The target is the probable chemoreceptor glutamine deamidase CheD from Bacteriovorax.

Target sequence: MNENILCLNIGELIVTGDDVVISTTLGSCVSVCLYSSSKKTVGIIHYALPCFLENSEEGDDLRYGDRAIPILIEEMVKATKEPVTGLKAKIVGGANCFIRDSKGGLDDIGERNIEMAKKILKQFRIEIVGEHTGGDVGRKVLYYGLEGRLQVASLTKLE

Starting minibinder sequence: QLEDLFLYLEVKDEKDKEEIISRLSKLDLEFDASYSEEEGSYVLLVGPPPYVDFTSESFKKLLKRLEELGVKVEIFKVKRPFKEVQ

Co-folded model of the target and the binder:
């Protein structure tokens, strides 16, 4: 494919008004995908852990949902010059495929990442219009600029 | 074909996990990393962005290093077609 494709890894953020495809791979990490239809602008973050303060390490705020999501929202507002209420969100990721014998346990990082995304987006009154979260398999994700389309494919073990 | 393949790595040592992530970053690969206290291990999903060169010397060195570390490697693939999230 000769499309303009941008790769998004852990702790990375992209905000763009360009006709590009943003590619990312998610296990227990979550991406929050923001879209402004009026400005044809998209934003996406790939974070790994829900809470910055509980981990106590200085440095990369974008690895933590409670820091990364507000930063993403701020960057979208700066790029579009419109209020947060004009943004729509989709949430993807947060699989539990890495915890082999415990579902819903205290270290279900995927579930905690999903809950953090919903908490922050609700606090900012941003409507969540789509979701492909949880489960026990990883995901390949394509997020399209201009229109804010989100495409997801599950991973399956090669036998 | 190759652009649909992913590696699933199970890594028990944090130092090994940090080394592997450093190597992955230099190879411009997509990856996700998670830790499970119950399993006592990190799980890495490593996937190709478009134009990944699986024949590079650096990637071959990564595979050899994974073998030396005793990292269990499984192969996954994208289950097509992609689904639109409305």
């Amino acid at each position: 494919m000769n499309e303009n494709i941008l790769c998004l890894n852990i702790g990375e953020l992209i905000v763009t008004g360009d006709d590009v495809v943003i590619s990312t791979t998610l296990g227990s990490c979550v991406s929050v995908c923001l879209y402004s239809s009026s400005k044809k602008t998209v934003g996406i973050i790939h974070y790994a852990l829900p809470c910055f303060l509980e981990n106590s390490e200085e440095g990369d705020d974008l690895r933590y949902g409670d820091r990364a999501i507000p930063i993403l929202i701020e960057e979208m507002v700066k790029a579009t010059k419109e209020p947060v209420t004009g943004l729509k969100a989709k949430i993807v990721g947060g699989a539990n495929c890495f915890i082999r014998d415990s579902k819903g346990g205290l270290d279900d990082i995927g579930e905690r990442n999903i809950e953090m995304a919903k908490k922050i987006l609700k606090q900012f009154r941003i409507e969540i219009v789509g979701e492909h979260t949880g489960g026990d398999v990883g995901r390949k994700v394509l997020y399209y600029g201009l229109e804010g389309r989100l495409q997801v494919a599950s991973l399956t073990k090669l036998e | 074909q190759l652009e649909d393949l992913f590696l699933y790595l199970e890594v028990k040592d944090e130092k090994d996990k940090e080394e592997i992530i450093s190597r992955l970053s230099k190879l411009d690969l997509e990856f996700d990393a998670s830790y499970s206290e119950e399993e006592g291990s990190y799980v890495l999903l490593v996937g190709p962005p478009p134009y990944v060169d699986f024949t590079s010397e650096s990637f071959k060195k990564l595979l050899k290093r994974l073998e030396e570390l005793g990292v269990k490697v499984e192969i996954f693939k994208v289950k097509r077609p992609f689904k639109e999230v409305q």

The structures and outcomes below are all model-based predictions, and none has been tested experimentally.

## F76K

The takeaway for F76K was that predicted binding deteriorated sharply. On the binder's fourth strand, F76 had rested against the target's L155, T156 and K157, but the lysine variant could not be placed with confidence. Replacing a broad ring with a flexible, charged chain probably removed useful nonpolar contact and brought a positive charge near K157. The starting design remained the current lead.

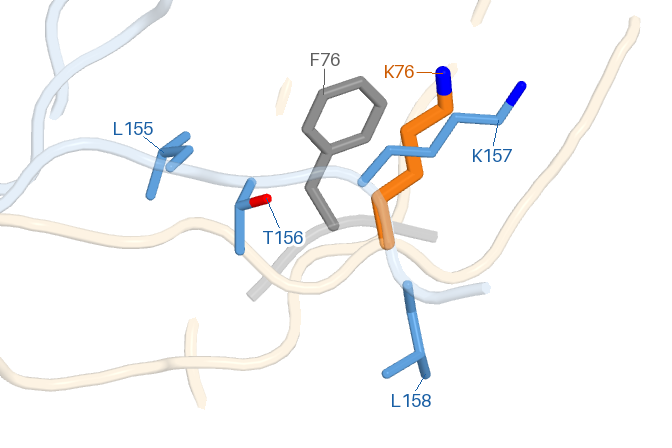
F76K laid onto the earlier design's pose near target L155–L158, with the old side chain gray, the new one orange and target residues blue. Each close-up shows one of several predicted models, with close polar atoms joined by dashes; only those that persist from model to model count as bonds in the text.

## Y8A and A33F

If I had to sum up the prediction for Y8A with A33F in a word, it would be worse. On the first strand, Y8 had leaned against target F98, whereas alanine touched I99. On the second, A33 had only grazed the target, while phenylalanine met target I10 and A48 and made a backbone hydrogen bond to S28. Binder D32 gained contact with target H46, but binder L45 lost target L155. The new ring may have shifted the fit, though neither edit could be blamed alone. Both were dropped.

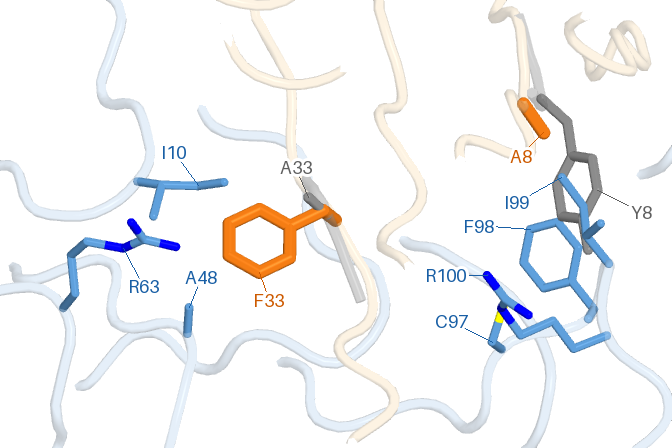
A33F and Y8A with nearby target residues, including I10, A48, F98 and I99.

## L29E and F82Y

L29E with F82Y was likely detrimental to binding, relative to the current lead. Both loop positions kept their contacts: residue 29 its backbone hydrogen bond to target N9, and residue 82 its seat against target K140, L142 and Q151–A153. Elsewhere, binder K79 gained target T156 and binder E39 lost target R100. These contacts did not explain the decline, and the pair was set aside.

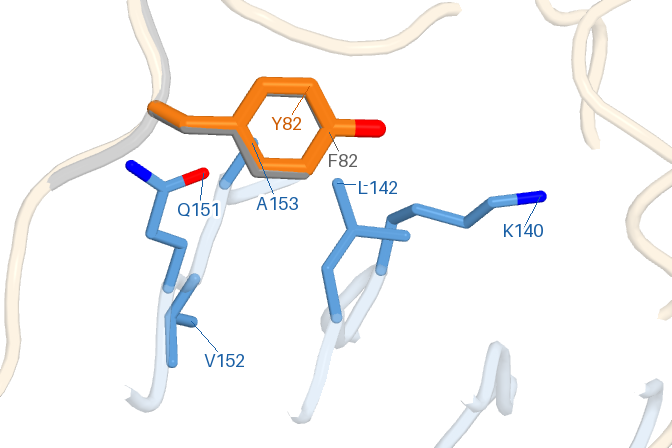
F82Y beside target K140, L142 and Q151–A153.

## E10H

For E10H, the takeaway was that predicted binding held steady. Neither side chain at this first-strand position made a lasting contact with the target. Binder Y8 and S34 gained hydrogen bonds to the target backbone at G138 and S28, respectively, while binder E39 lost target R100, with no evident net benefit. E10 stayed.

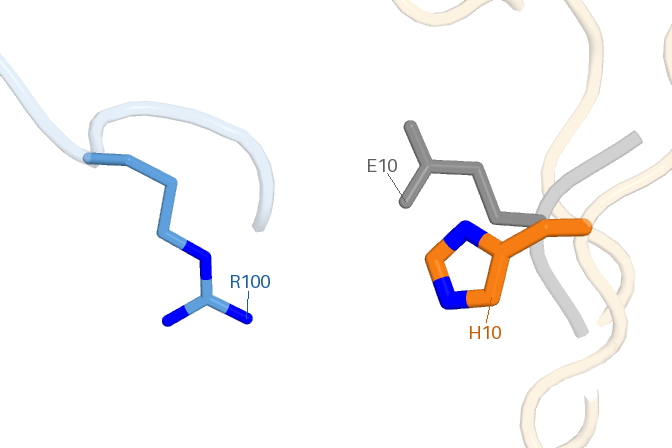
E10H and target R100.

## L45K

Summed up briefly, the prediction for L45K was much worse. From the third strand, L45 had nestled against target T25 and L155; with lysine, no reliable bound arrangement emerged. Leucine suits the methyl groups of those residues, and lysine probably paid heavily for bringing a charge into that nonpolar spot. L45 was retained.

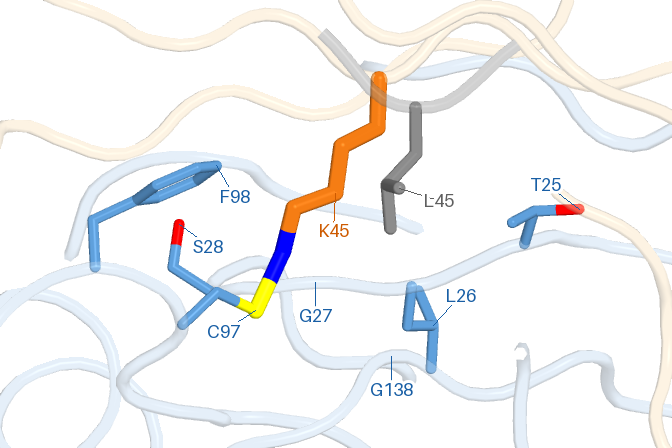
L45K near target T25–S28, C97, F98 and G138.

## E30L and E74A

Together, E30L and E74A were expected to weaken binding. On the second strand, E30 had touched target C7, S23 and T24, hydrogen-bonded to S23 and T25, and formed a salt bridge with K140. Leucine could only lie against target N9. On the fourth strand, alanine gave up E74's salt bridge to target K157, and binder P48 also lost its backbone hydrogen bond to target K140.

Removing two acids from beside target lysines plausibly explained the decline, although their separate costs were unknown. Both glutamates stayed.

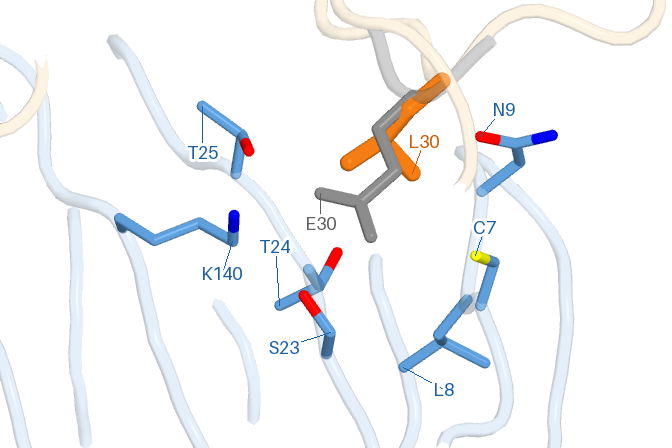
E30L among target C7–N9, S23–T25 and K140.

## K77R

The bottom line for K77R was no real change in predicted binding. Arginine preserved the fourth strand's backbone hydrogen bond to target T156, though it lost lysine's close fit against T156 and L158. Binder Y8 and E74 picked up target I99, while binder E39 and V78 lost contacts. The backbone pairing seemed to matter more than the choice of basic side chain, and K77 was kept.

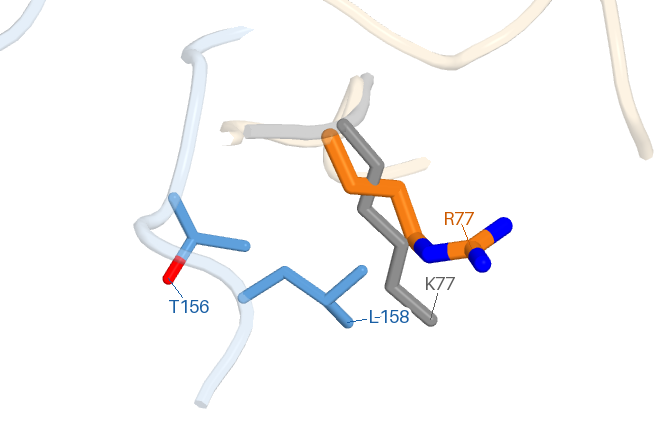
K77R alongside target T156 and L158.

## Y8L

In a word, the prediction for Y8L was better. Leucine lay against target F98, just as tyrosine had. Binder D32 gained a hydrogen bond to the backbone of target S28, while binder E39, P48 and P49 lost their contacts with target R100, K140 and C7, respectively.

A medium-sized aliphatic side chain may fit beside F98 more comfortably than tyrosine while still reaching it, which alanine had not done. As the only edit, Y8L earned the credit, and this variant became the current lead.

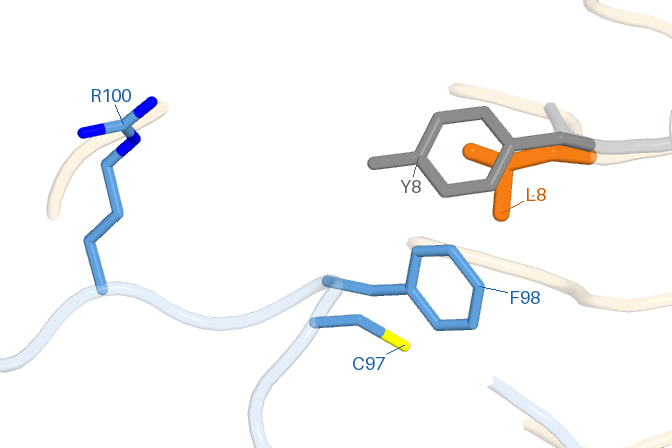
Y8L next to target C97, F98 and R100.

## F31D, E37A and E84D

The combination of F31D, E37A and E84D was likely to be strongly detrimental to binding. On the second strand, F31 had covered target N9 and I10; aspartate still touched N9 and made a backbone hydrogen bond to I10, but no longer covered it. E37A removed a loop charge near the similarly charged target D107. In the tail, D84 kept the salt bridge to target R149 but lost E84's snug contact with it and the hydrogen bond to Q151.

Binder F6, L29 and E30 also lost contacts. Putting an acid beside hydrophobic I10 was a plausible culprit, but it was not isolated. None of these edits was kept.

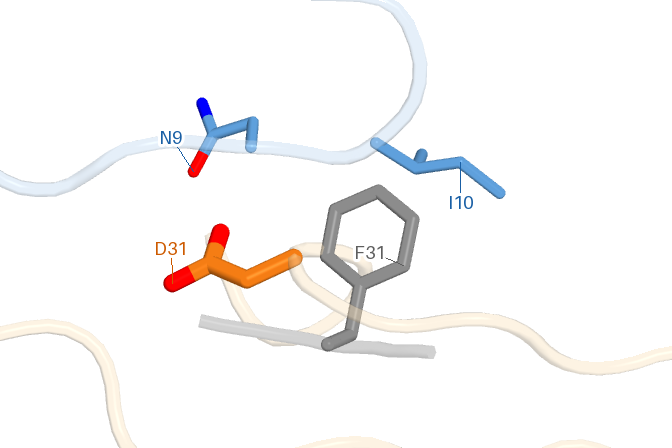
F31D beside target N9 and I10.

## Q86N

The takeaway for Q86N was that modelled binding stayed level. The binder's terminal glutamine had only brushed target K90 and V129, and asparagine did much the same, also grazing G130. Binder P49 regained target C7. Shortening such a loosely engaged amide apparently mattered little, and Q86 stayed.

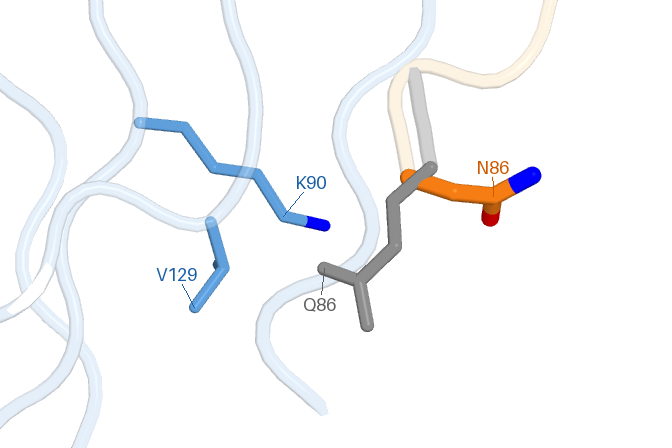
Q86N near target K90 and V129.

## I75R and Q86L

One word covered the prediction for I75R with Q86L: neutral. On the fourth strand, arginine kept both the backbone hydrogen bond and the close contact with target L158, perhaps using its aliphatic stem in place of isoleucine. Leucine at the terminus merely skimmed target K90, V129 and G130. The current lead was unchanged.

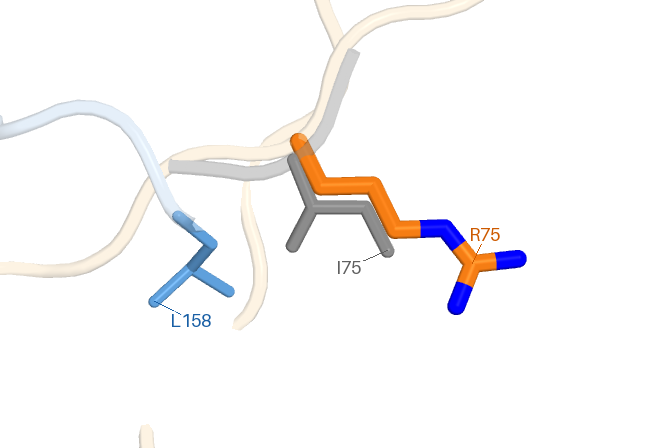
I75R alongside target L158.

## F82L

Relative to the current lead, F82L was likely neutral for binding. Leucine retained the loop's contacts with target L142 and Q151–A153 but lost K140, which regained its hydrogen bond with the backbone of binder P48. Binder E38 also came near the like charge of target D107. An aromatic ring seemed unnecessary here, but leucine offered no advantage and was not adopted.

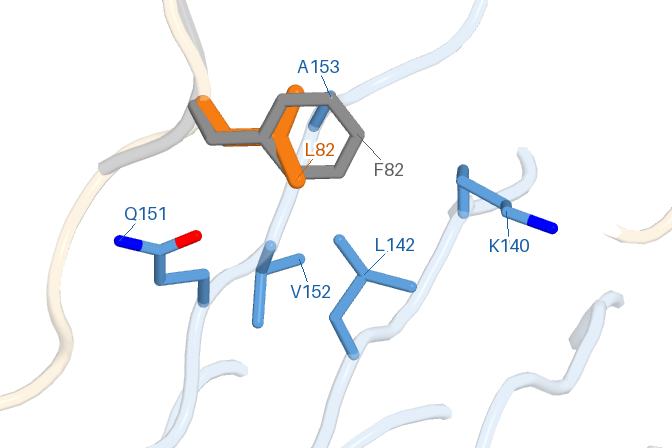
F82L against target K140, L142 and Q151–A153.

## V78I

With V78I, the upshot was that predicted binding held steady. In the current lead, this fourth-strand valine touched target L155, whereas isoleucine touched K140. The extra carbon apparently traded one contact for another, and the edit was not kept.

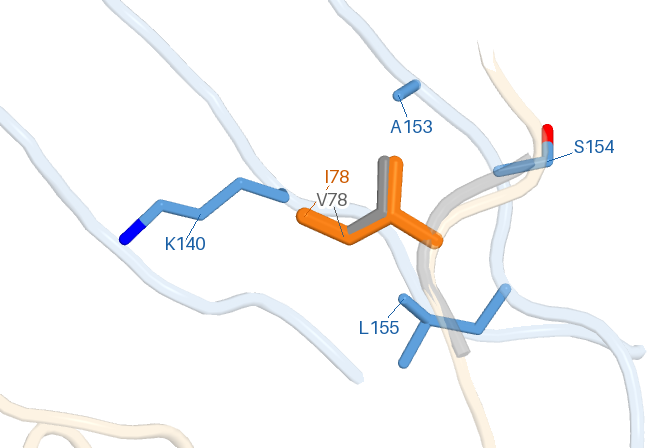
V78I near target K140 and A153–L155.

## S34Q, E38Y and K77T

My one-word summary of the prediction for S34Q, E38Y and K77T would be worse. On the second strand, S34 had by now only a slight contact with target S28; glutamine hydrogen-bonded to it and reached I109. In the following loop, tyrosine settled against target D101 and K103, where E38 had only skimmed the surface. T77 kept the backbone bond to target T156 but lost L158.

Binder P48–P50 gained contacts, while binder D32 lost its hydrogen bond to the backbone of target S28. The losses may have outweighed the gains, but the contacts gave no clear answer. All three edits were dropped.

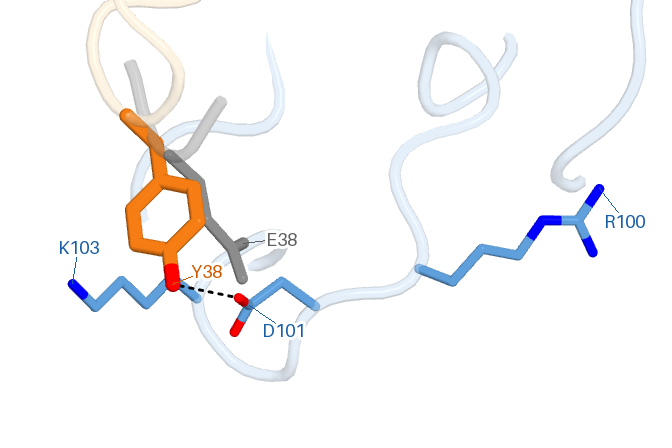
E38Y near target R100, D101 and K103.

## S34N and V78A

S34N with V78A was likely beneficial for binding. Where serine had been loosely engaged, asparagine hydrogen-bonded to target S28 and the backbone of A48, and touched I109. Alanine gave up valine's firm contact with target L155, only brushing A153–L155. Binder E39 and K79 gained contacts with target R100 and T156, respectively.

Asparagine's shorter amide may suit this site better than glutamine's, since it reached A48 without costing binder D32 its bond to S28. Neither edit was tested alone, however. Both entered the current lead.

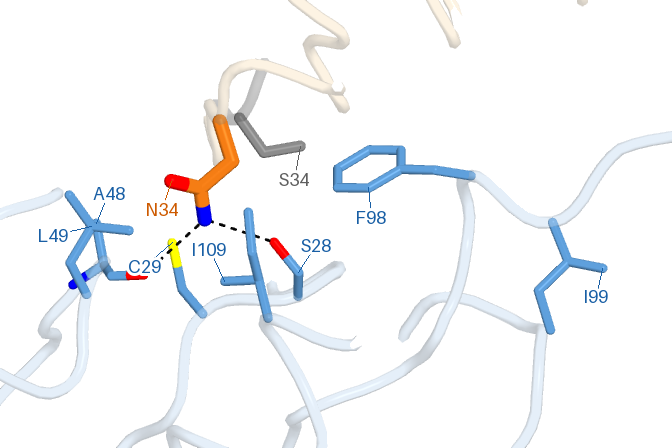
S34N among target residues including S28, A48 and I109.

## S41A, I75L and F82L

The takeaway for S41A, I75L and F82L was that predicted binding hardly moved. Position 41, on the third strand, had no persistent target contact with either residue. L75 preserved the backbone bond and contact with target L158, and L82 again held target L142 and Q151–A153 while losing K140. This agreed with the earlier tolerance at 75 and 82, and none of the edits was carried forward.

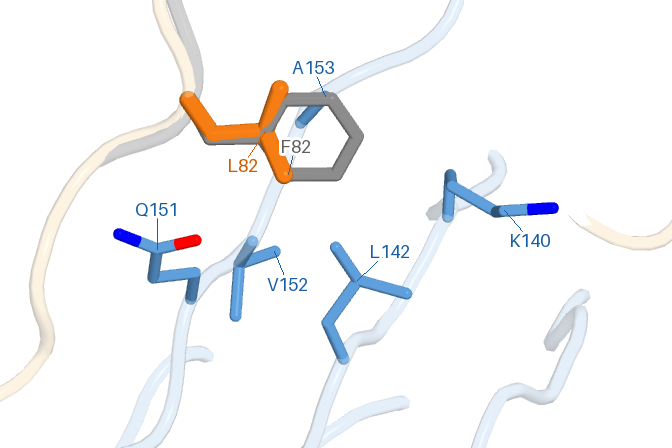
F82L beside target K140, L142 and Q151–A153.

## K79E and Q86N

In a word, K79E with Q86N was predicted to be neutral. Despite reversing the charge in this loop, E79 kept the backbone hydrogen bond to target S154 and the contact with T156, and also leaned against S154. N86 remained peripheral, and binder V43 lost contact with target F98. Charge at 79 seemed unimportant beside these uncharged partners. The current lead stood.

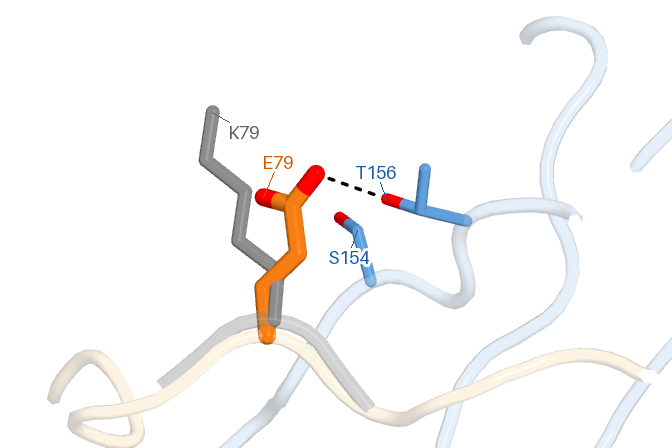
K79E next to target S154 and T156.

## F31Y, F76Y and F82H

Relative to the current lead, F31Y, F76Y and F82H together were expected to benefit binding. Both tyrosines preserved the phenylalanines' contacts, Y31 with target N9 and I10, and Y76 with target L155–K157. H82 largely left its patch, only grazing target Q151, and binder P81 occupied that surface in the resulting model.

Binder N34, P50 and K77 gained contacts with target A48, L142 and T156, respectively, while binder L29 and K79 lost backbone hydrogen bonds and E39 lost target R100. A rearranged tail may have helped, but no single edit could take the credit. All three were kept.

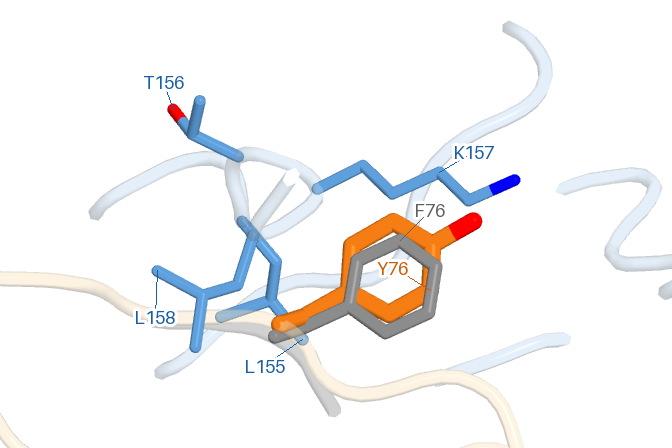
F76Y against target L155–L158.

## What the target favors

That variant was the best overall. It carried Y8L, F31Y, S34N, F76Y, V78A and F82H, had a confidently modelled interface, and was predicted to bind far better than the starting design.

Final sequence: QLEDLFLLLEVKDEKDKEEIISRLSKLDLEYDANYSEEEGSYVLLVGPPPYVDFTSESFKKLLKRLEELGVKVEIYKAKRPHKEVQ

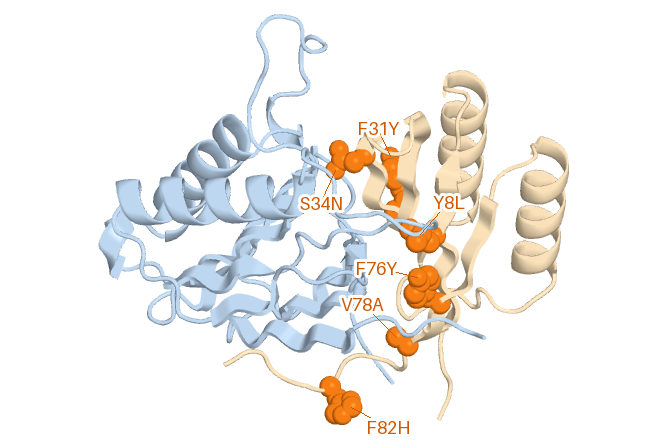
The whole final complex, with the target pale blue, the binder pale orange and side chains that differ from the start as orange spheres.

The predictions favor nonpolar surface at four binder positions: leucine at 8 against target F98 and I99, leucine at 45 against T25 and L155, and aromatic rings at 31 against N9 and I10 and at 76 against L155–K157. Charge is best avoided at 45 and 76, and probably at 31.

Among polar contacts, they favor glutamate at binder 30 for target S23, T25 and K140, and asparagine at 34 for S28 and A48. Binder E74 and E84, paired with target K157 and R149, also appear worth keeping, although all these preferences come from combined edits. Binder D32, bonded to the target's G27–C29 backbone, and F6 and V85, which supply nonpolar contact, were never varied.

Finally, the predictions favor preserving the backbone pairing of binder 75 and 77 with target L158 and T156, while leaving latitude in side chains at 75, 78, 79, 82 and 86. Adding bulk merely to touch more of the target is best avoided, since the variants carrying F33 or Y38 made new contacts and were still predicted to bind less well.